The target is a nonstructural protein from unclassified Microviridae.

Target sequence: MKLFAMLDKKAGHFLQPFPETSTIAALRGFEIAVNDAKSIFCRFPDDFSLMELADFDQETGQISPYATPQDLGSARTVLKKPAVQDTLPGVQ

Starting binder sequence: DPLLAALRRHVAEAAEEPPESEEDFEMAVLAALLKAMSGSPELQRRFAEKRDDPRLKELMRRMAREMRAGEVSDETMREILEVIRQ

This is the structural model for those sequences.
């Protein structure tokens, strides 16, 4: 398990940290949150970056922070263009 | 090349816990690339702008297939990084 947080680059601070089972899971959740039209990440996609902070051992509760947070890129990295659909209705 | 070395390292980390589905291999490729570019916001921005580029999408799918097969070539990694740096 790993710990993540959004970095608000405009405000200069990290938002509330959260766990995910893997980097893949965190990126999937990030993509969903960024593409929610009500989210601040969608409206200001260059201002927020997903940061990977630490390993978390579920057996011991030990947090092992990285030497530096890993920047997984801004919300723009996973932002889809609004109103663009390449698939036909009913294909999924 | 420090960027290639970083990408190779993150690809090797992904191989230790292989994804369960084909879609997860594509996300594993994305994760490895983003981690490799972690120190360069400019490269990450260029990557974001090129996400719909057919050549980059093809190369990322090739890397995902190579990762699933257990061996990602240095050539695939170099080609992807070259496209991103343009």
């Amino acid at each position: 398990m790993k710990l993540f947080a959004m970095l608000d680059k405009k405000a200069g601070h990290f938002l509330q940290p959260f766990p995910e089972t893997s980097t893949i899971a965190a990126l999937r959740g990030f993509e969903i949150a960024v593409n929610d039209a009500k989210s601040i990440f969608c409206r200001f996609p260059d201002d927020f970056s997903l940061m990977e902070l630490a390993d978390f051992d579920q057996e011991t509760g030990q947090i092992s922070p990285y030497a530096t947070p890993q920047d997984l890129g801004s919300a723009r990295t996973v932002l889809k263009k609004p109103a663009v659909q390449d698939t036909l209705p009913g294909v999924q | 090349d420090p960027l290639l070395a970083a990408l190779r390292r993150h690809v090797a980390e992904a191989a230790e816990e292989p994804p369960e589905s084909e879609e997860d291999f594509e996300m594993a490729v994305l994760a490895a690339l983003l981690k490799a570019m972690s120190g360069s916001p400019e490269l990450q921005r260029r990557f974001a702008e090129k996400r719909d580029d057919p050549r980059l999408k093809e190369l990322m799918r090739r890397m995902a297939r190579e990762m699933r097969a257990g061996e990602v070539s240095d050539e695939t990694m170099r080609e992807i990084l070259e496209v991103i740096r343009q």

Every structure and outcome described here is a computed prediction, and none has been tested by experiment.

## Candidate 1: E23Y+D52Y

E23Y+D52Y is predicted to be a large regression from the running best, here the starting design. Beforehand, binder E23 has no steady partner and binder D52 only grazes target K81. With tyrosines in their place, the binder has no reliable placement on the target. Trading two acids for bulky rings may suit this partly basic surface poorly, but the sparse original contacts explain little.

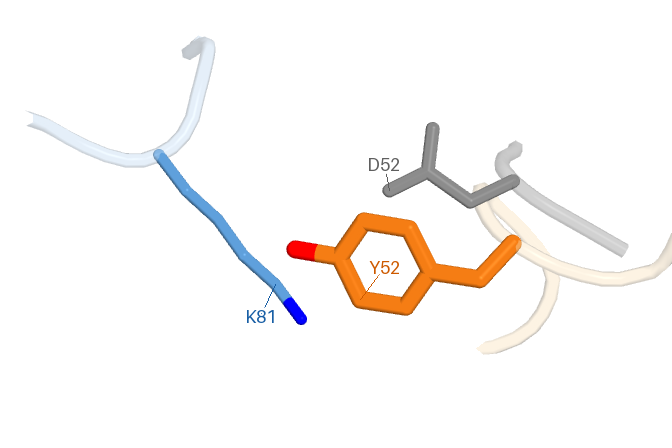
Binder change D52Y, laid onto the earlier design's pose near target K81, with the old side chain gray, the new one orange and target residues blue. Here and below, any dashes link polar atoms that lie close in one sampled model; some don't hold up in repeat predictions, and the text doesn't count them.

## Candidate 2: H10R+K35L

Set against the running best, the H10R+K35L variant binds tighter in the model. Binder K35 had a hydrogen bond to target T23 and a salt bridge with target E52, but also sat near the like charge of target K2. Leucine gives up those polar interactions and still packs against target T23 and L72, plausibly a good trade because the repulsion goes too. Binder R10 only brushes target Q70, as histidine did, while binder S38 gains a hydrogen bond to that residue. Both changes are carried forward.

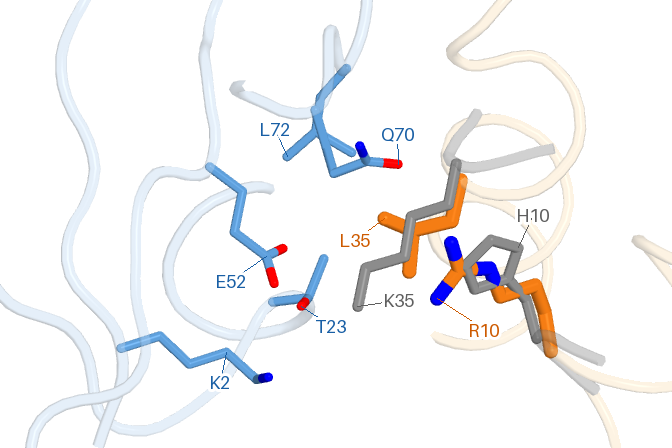
Binder changes K35L and H10R, with target K2, T23, E52, Q70 and L72.

## Candidate 3: F47L+R51E

The F47L+R51E variant is expected to bind less avidly than the running best. Binder F47 rested against target T77, whereas leucine finds no steady contact. Binder R51 donated a hydrogen bond to the T77 backbone, which glutamate cannot replace, and E51 merely skims target L79, K80 and K81. Binder P19 gains packing on target I24, but binder L34 loses target L27 and binder S38 loses target Q70. The hold seems to loosen well beyond the changed positions.

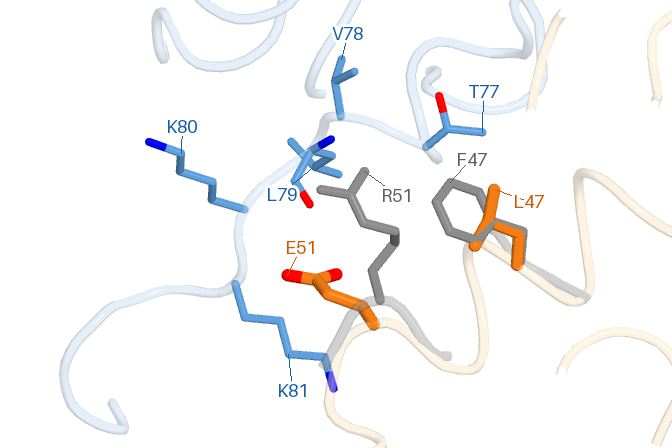
Binder changes R51E and F47L, with target T77, V78, L79, K80 and K81.

## Candidate 4: L35A+D52N

When L35A+D52N is applied, predicted binding weakens sharply. In the running best, binder L35 packs against target T23 and L72, and binder D52 forms a salt bridge with target K81. Alanine shortens the first side chain and asparagine neutralizes the second. Either loss could explain why the candidate has no well-defined bound position.

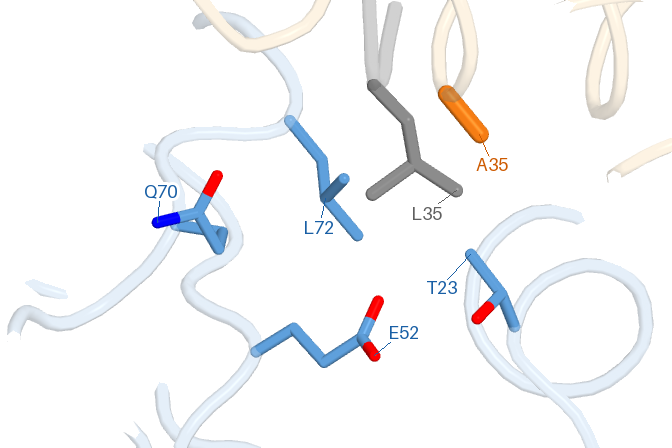
Binder change L35A, with target T23, E52, Q70 and L72.

## Candidate 5: M27F+L30N

With the running best as the baseline, M27F+L30N greatly lowers predicted affinity. Binder M27 lies against target I24 and L27, and binder L30 sits at the fringe of target L27 and V78. The candidate cannot be placed with confidence. A rigid ring may fit this nonpolar patch less well than flexible methionine, and asparagine brings a polar group to its edge.

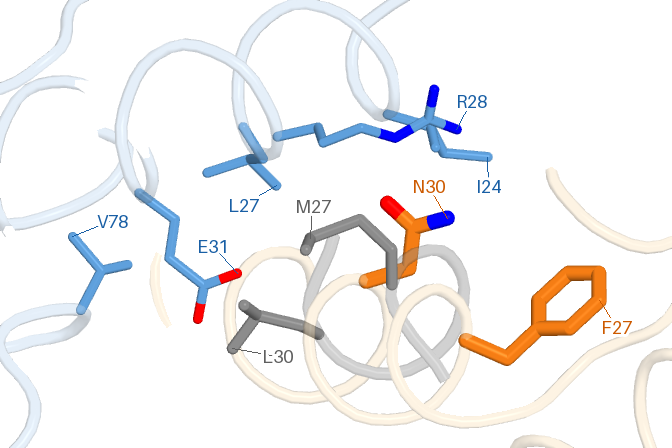
Binder changes M27F and L30N, laid onto the earlier design's pose, with target I24, L27, R28, E31 and V78.

## Candidate 6: F47H+D52T

If F47H+D52T is applied, binding is predicted to go down steeply. Histidine puts a more polar ring where binder F47 meets target T77, and threonine removes the charge that binder D52 offers target K81. No dependable complex emerges, and the two effects cannot be separated.

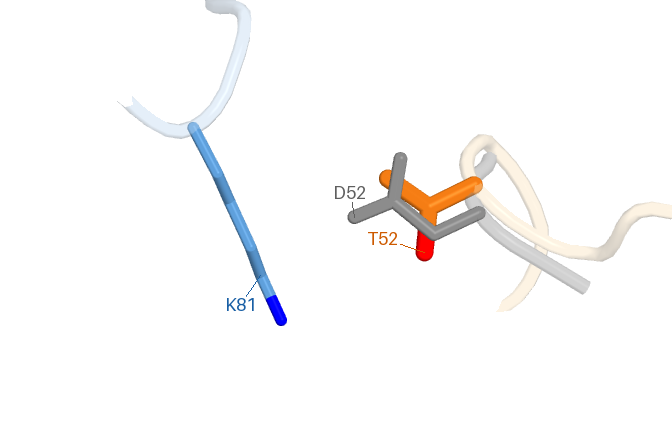
Binder change D52T, laid onto the earlier design's pose, with target K81.

## Candidate 7: M27Q+Q44Y+A48L

M27Q+Q44Y+A48L comes out as a large predicted regression from the running best. Glutamine brings a polar amide to where binder M27 meets target I24 and L27. Tyrosine replaces binder Q44, which hydrogen bonds to the backbone of target D71, and leucine adds bulk where binder A48 sits against target T77. The binding position becomes uncertain, perhaps through a combination of mismatched polarity and crowding.

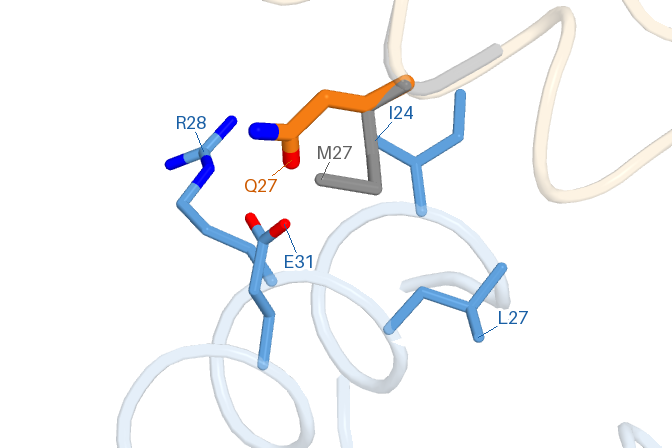
Binder change M27Q, laid onto the earlier design's pose, with target I24, L27, R28 and E31.

## Candidate 8: L35F+D52N

Compared with the running best, the L35F+D52N variant binds far more weakly in the model. Phenylalanine keeps binder position 35 nonpolar beside target T23 and L72, yet no settled pose results. Because this candidate shares D52N with candidate 4, the lost salt bridge to target K81 could account for both. Neither shows by itself that leucine is the only suitable size.

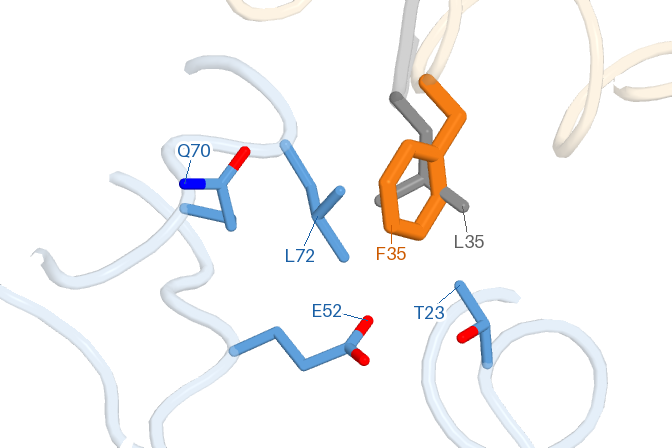
Binder change L35F, with target T23, E52, Q70 and L72.

## Candidate 9: L35N+R51N

The L35N+R51N variant is expected to bind much less avidly than the running best. Binder D52 is kept this time, but the placement is still unreliable. Asparagine is a poor substitute for binder L35 against the hydrocarbon of target L72, and it may be too short to reach the target T77 backbone as binder R51 does.

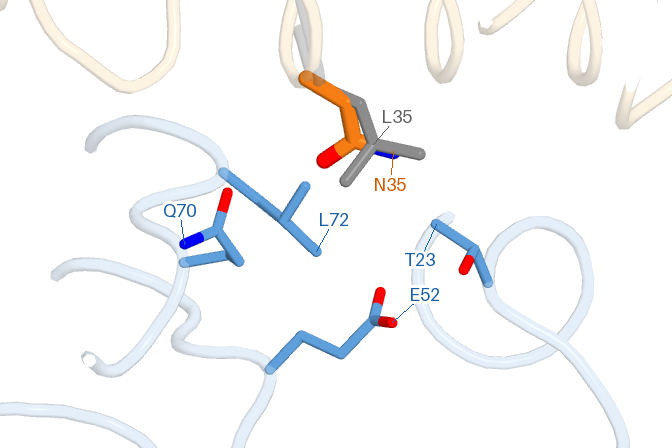
Binder change L35N, laid onto the earlier design's pose, with target T23, E52, Q70 and L72.

## Candidate 10: A28S+L34D+S38T

With A28S+L34D+S38T applied, the modelled hold on the target weakens greatly. Binder A28 touches target I24, binder L34 lies among target L27, L72 and T77, and binder S38 hydrogen bonds to target Q70. The candidate has no convincing docked position. Aspartate at 34 is a plausible cause, since burying a charge among leucines is costly, although the other changes may contribute.

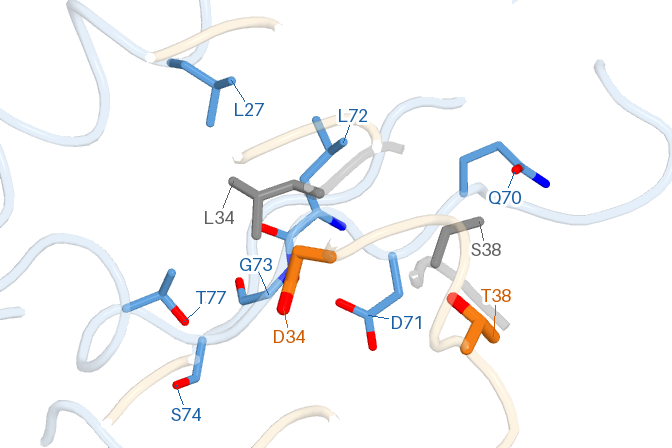
Binder changes L34D and S38T, laid onto the earlier design's pose, with target L27, Q70, D71, L72 and T77 among the residues drawn.

## Candidate 11: M27F+Q44E

Relative to the running best, M27F+Q44E lowers predicted affinity by a wide margin. Phenylalanine again replaces binder M27 against target I24 and L27, and again the pose is unresolved. Glutamate at binder position 44 lacks the amide hydrogens that glutamine can donate to the target D71 backbone, and it also brings a negative charge near that aspartate.

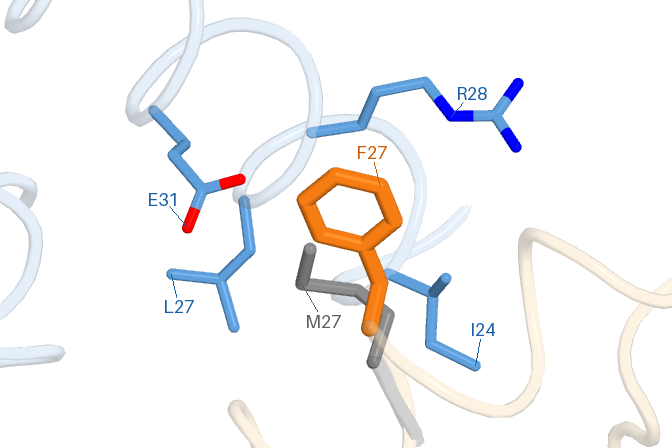
Binder change M27F, with target I24, L27, R28 and E31.

## Candidate 12: P19N+L30I

If the binder takes P19N+L30I, predicted binding goes down. Binder P19 has only a glancing contact with target I24, as binder L30 does with target L27 and V78, yet the candidate lacks a trustworthy pose. These contacts do not explain the result. Freeing the loop from proline, or putting a β-branched residue into the helix, might alter the binder's own shape.

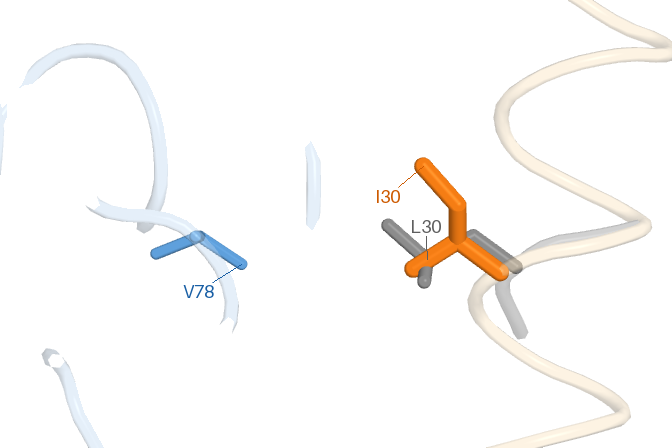
Binder change L30I, with target V78.

## Candidate 13: P18G+S40R

P18G+S40R is predicted to be a large improvement on the running best. Neither binder loop position contacts the target steadily, before or after. The gain appears at binder E17, which now forms a salt bridge with target K2, packs against target S22 and hydrogen bonds to the backbone of target T23. Meanwhile, binder S38 loses its hydrogen bond to target Q70. A flexible glycine next door may let E17 reach its partners, though a role for R40 cannot be excluded. Both changes are carried forward.

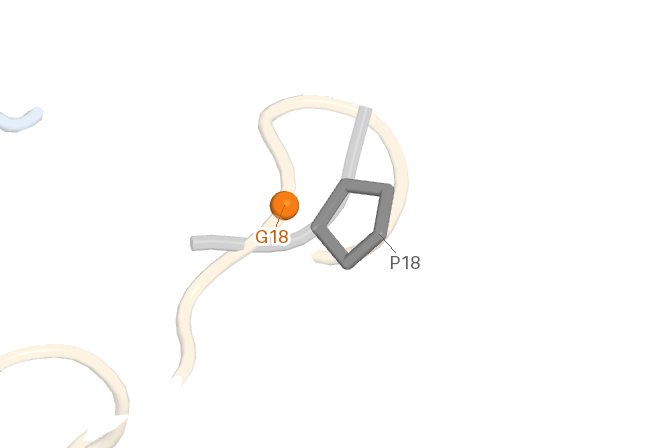
Binder change P18G, with no target residue close enough to be drawn.

## Candidate 14: M27V+L34Q+F47I

Beside the running best, the M27V+L34Q+F47I variant binds tighter in the model. Binder V27 keeps methionine's packing on target I24 and L27 but no longer reaches target R28. Binder Q34 gives up target L27 and T77 and lies against target L72 and G73, so this position can accept a neutral polar group. Binder I47 only grazes target T77.

The gains lie elsewhere: binder E17 hydrogen bonds to target S22, binder P19 packs against target I24, and binder E23 forms a salt bridge with target R28. Trimming side chains may let the binder settle differently, but no single change can take the credit. All three are carried forward.

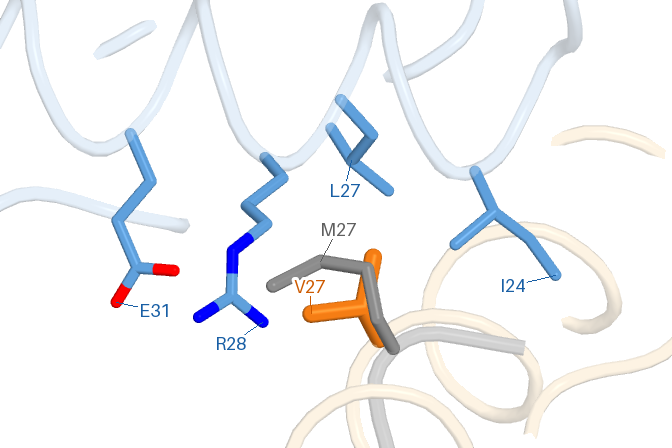
Binder change M27V, with target I24, L27, R28 and E31.

## Candidate 15: D24Y+A31D+D52E

The D24Y+A31D+D52E variant is expected to bind far less avidly than the running best, and its position on the target is unclear. Tyrosine removes the salt bridge between binder D24 and target R28. Aspartate places a charge where binder A31 borders the largely nonpolar surface of target T23, L27 and L72. Either seems more disruptive than lengthening binder D52, which now only brushes target K81.

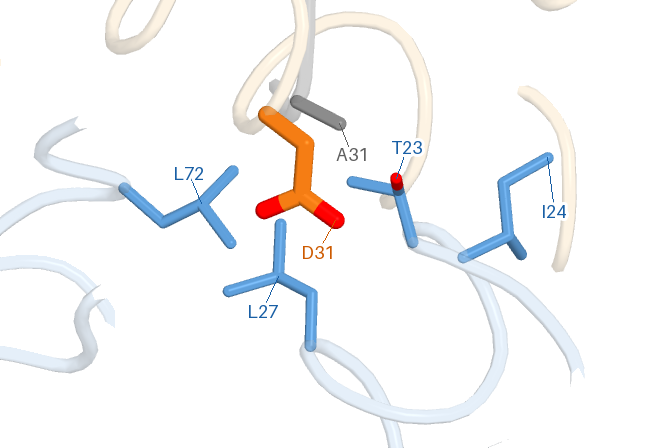
Binder change A31D, laid onto the earlier design's pose, with target T23, I24, L27 and L72.

## Candidate 16: E17Q+A31V

When E17Q+A31V is applied, predicted binding weakens. Binder Q17 keeps the hydrogen bonds to target T23 and to the backbone of target T23 and I24, but loses the salt bridge with target K2 and the contacts with target S22. Binder V31 packs against target T23, I24 and L27, a closer fit than alanine's. The added packing apparently fails to repay the lost charge, or itself shifts the binder unfavorably.

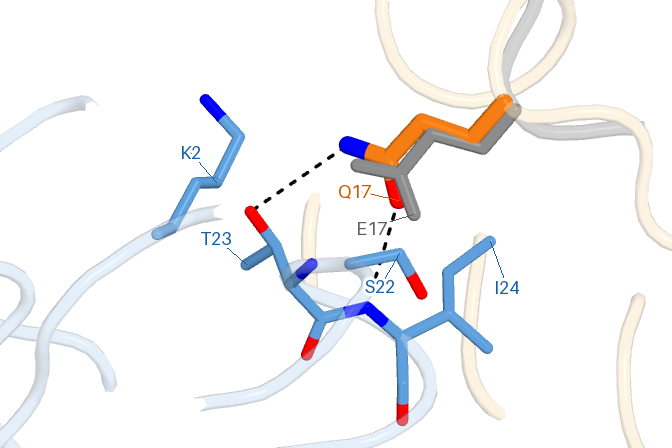
Binder change E17Q, with target K2, S22, T23 and I24.

## Candidate 17: E17L+E23R

Taking the running best as the baseline, E17L+E23R sharply lowers predicted affinity. Binder L17 still touches target S22 and I24, but its side chain can form neither glutamate's hydrogen bonds nor its salt bridge. Binder R23 pairs with target E31, where E23 paired with target R28. Binder S38 regains its hydrogen bond to target Q70 as binder R10 loses its own, and binder L30 leaves target L27 and T77. The larger drop than with E17Q suggests that the hydrogen bonds matter alongside the charge, though the accompanying changes differ.

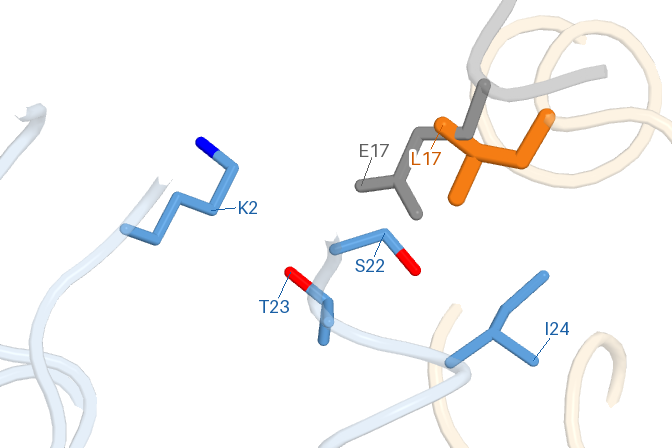
Binder change E17L, with target K2, S22, T23 and I24.

## Candidate 18: P19R+A48V

If P19R+A48V is applied, predicted binding falls a long way. Binder P19 rested on target I24, while arginine finds no steady partner. Binder V48 touches target R76 and T77 just as alanine did. Binder E17 also loses some of its hold on target T23, and binder E23 loses its salt bridge with target R28. These losses flank position 19, suggesting that proline helps organize the loop, although valine may also displace the binder.

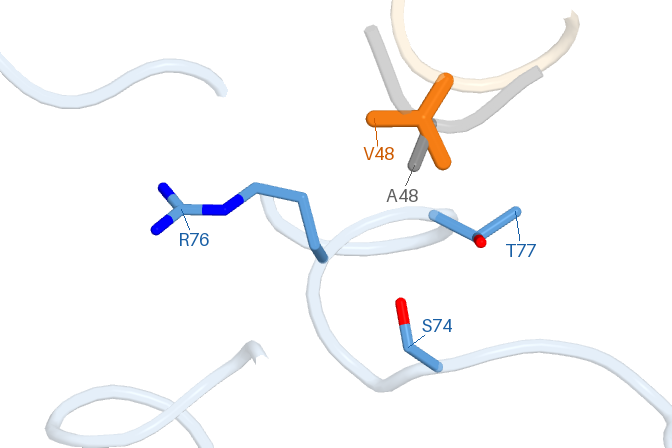
Binder change A48V, with target S74, R76 and T77.

## Candidate 19: L30A+Q34S+Q44L

L30A+Q34S+Q44L amounts to a large predicted regression from the running best. Alanine and serine are probably too short to preserve the packing of binder L30 on target L27 and T77, and of binder Q34 on target L72 and G73. Leucine cannot make the hydrogen bond from binder Q44 to the target D71 backbone. With all three changed, no clear bound arrangement remains.

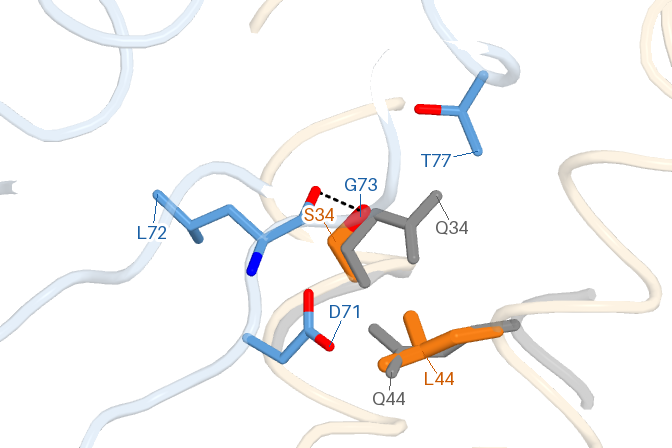
Binder changes Q34S and Q44L, with target D71, L72, G73 and T77.

## What the predictions favor

The best design overall is candidate 14, which carries H10R+P18G+M27V+L34Q+K35L+S40R+F47I. It has a confidently modelled interface and is predicted to bind far better than the starting design.

Final binder sequence: DPLLAALRRRVAEAAEEGPESEEDFEVAVLAALQLAMSGRPELQRRIAEKRDDPRLKELMRRMAREMRAGEVSDETMREILEVIRQ

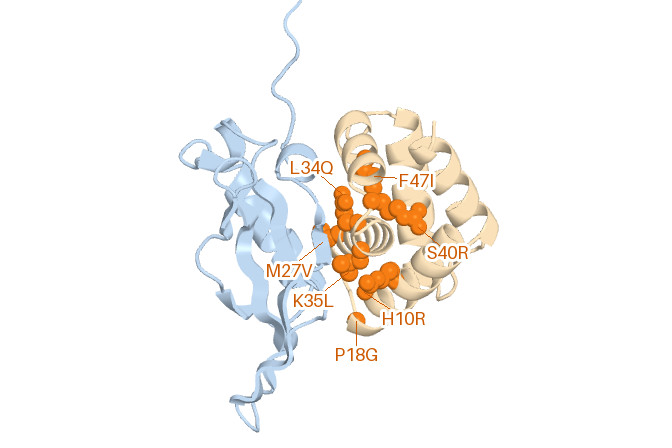
The final complex, with the target pale blue, the binder pale orange and side chains that differ from the start shown as orange spheres.

Because every candidate combines changes, the preferences at single positions are inferences. The predictions favor glutamate at binder position 17, where it pairs with target K2 and hydrogen bonds to target S22, T23 and I24, followed by glycine at 18 and proline at 19. They also favor acids at binder positions 23 and 24, facing target R28.

The nonpolar surface formed by target I24, L27 and L72 suits small or medium aliphatic side chains: binder V27, A28, L30 and L35, with alanine at 31 and neutral Q34 alongside. Binder R10, S38 and Q44 supply hydrogen bonds to target Q70 and the D71 backbone, while binder A48 and R51 rest on target T77. Binder D52 is only loosely engaged with target K81, but every candidate replacing it fares much worse.

The predictions argue against aromatic rings at binder positions 27 and 35, acids at 31 and 34, and larger side chains at 48. They also disfavor giving up the charge at binder position 17, the proline at 19 or the hydrogen-bonding amide at 44.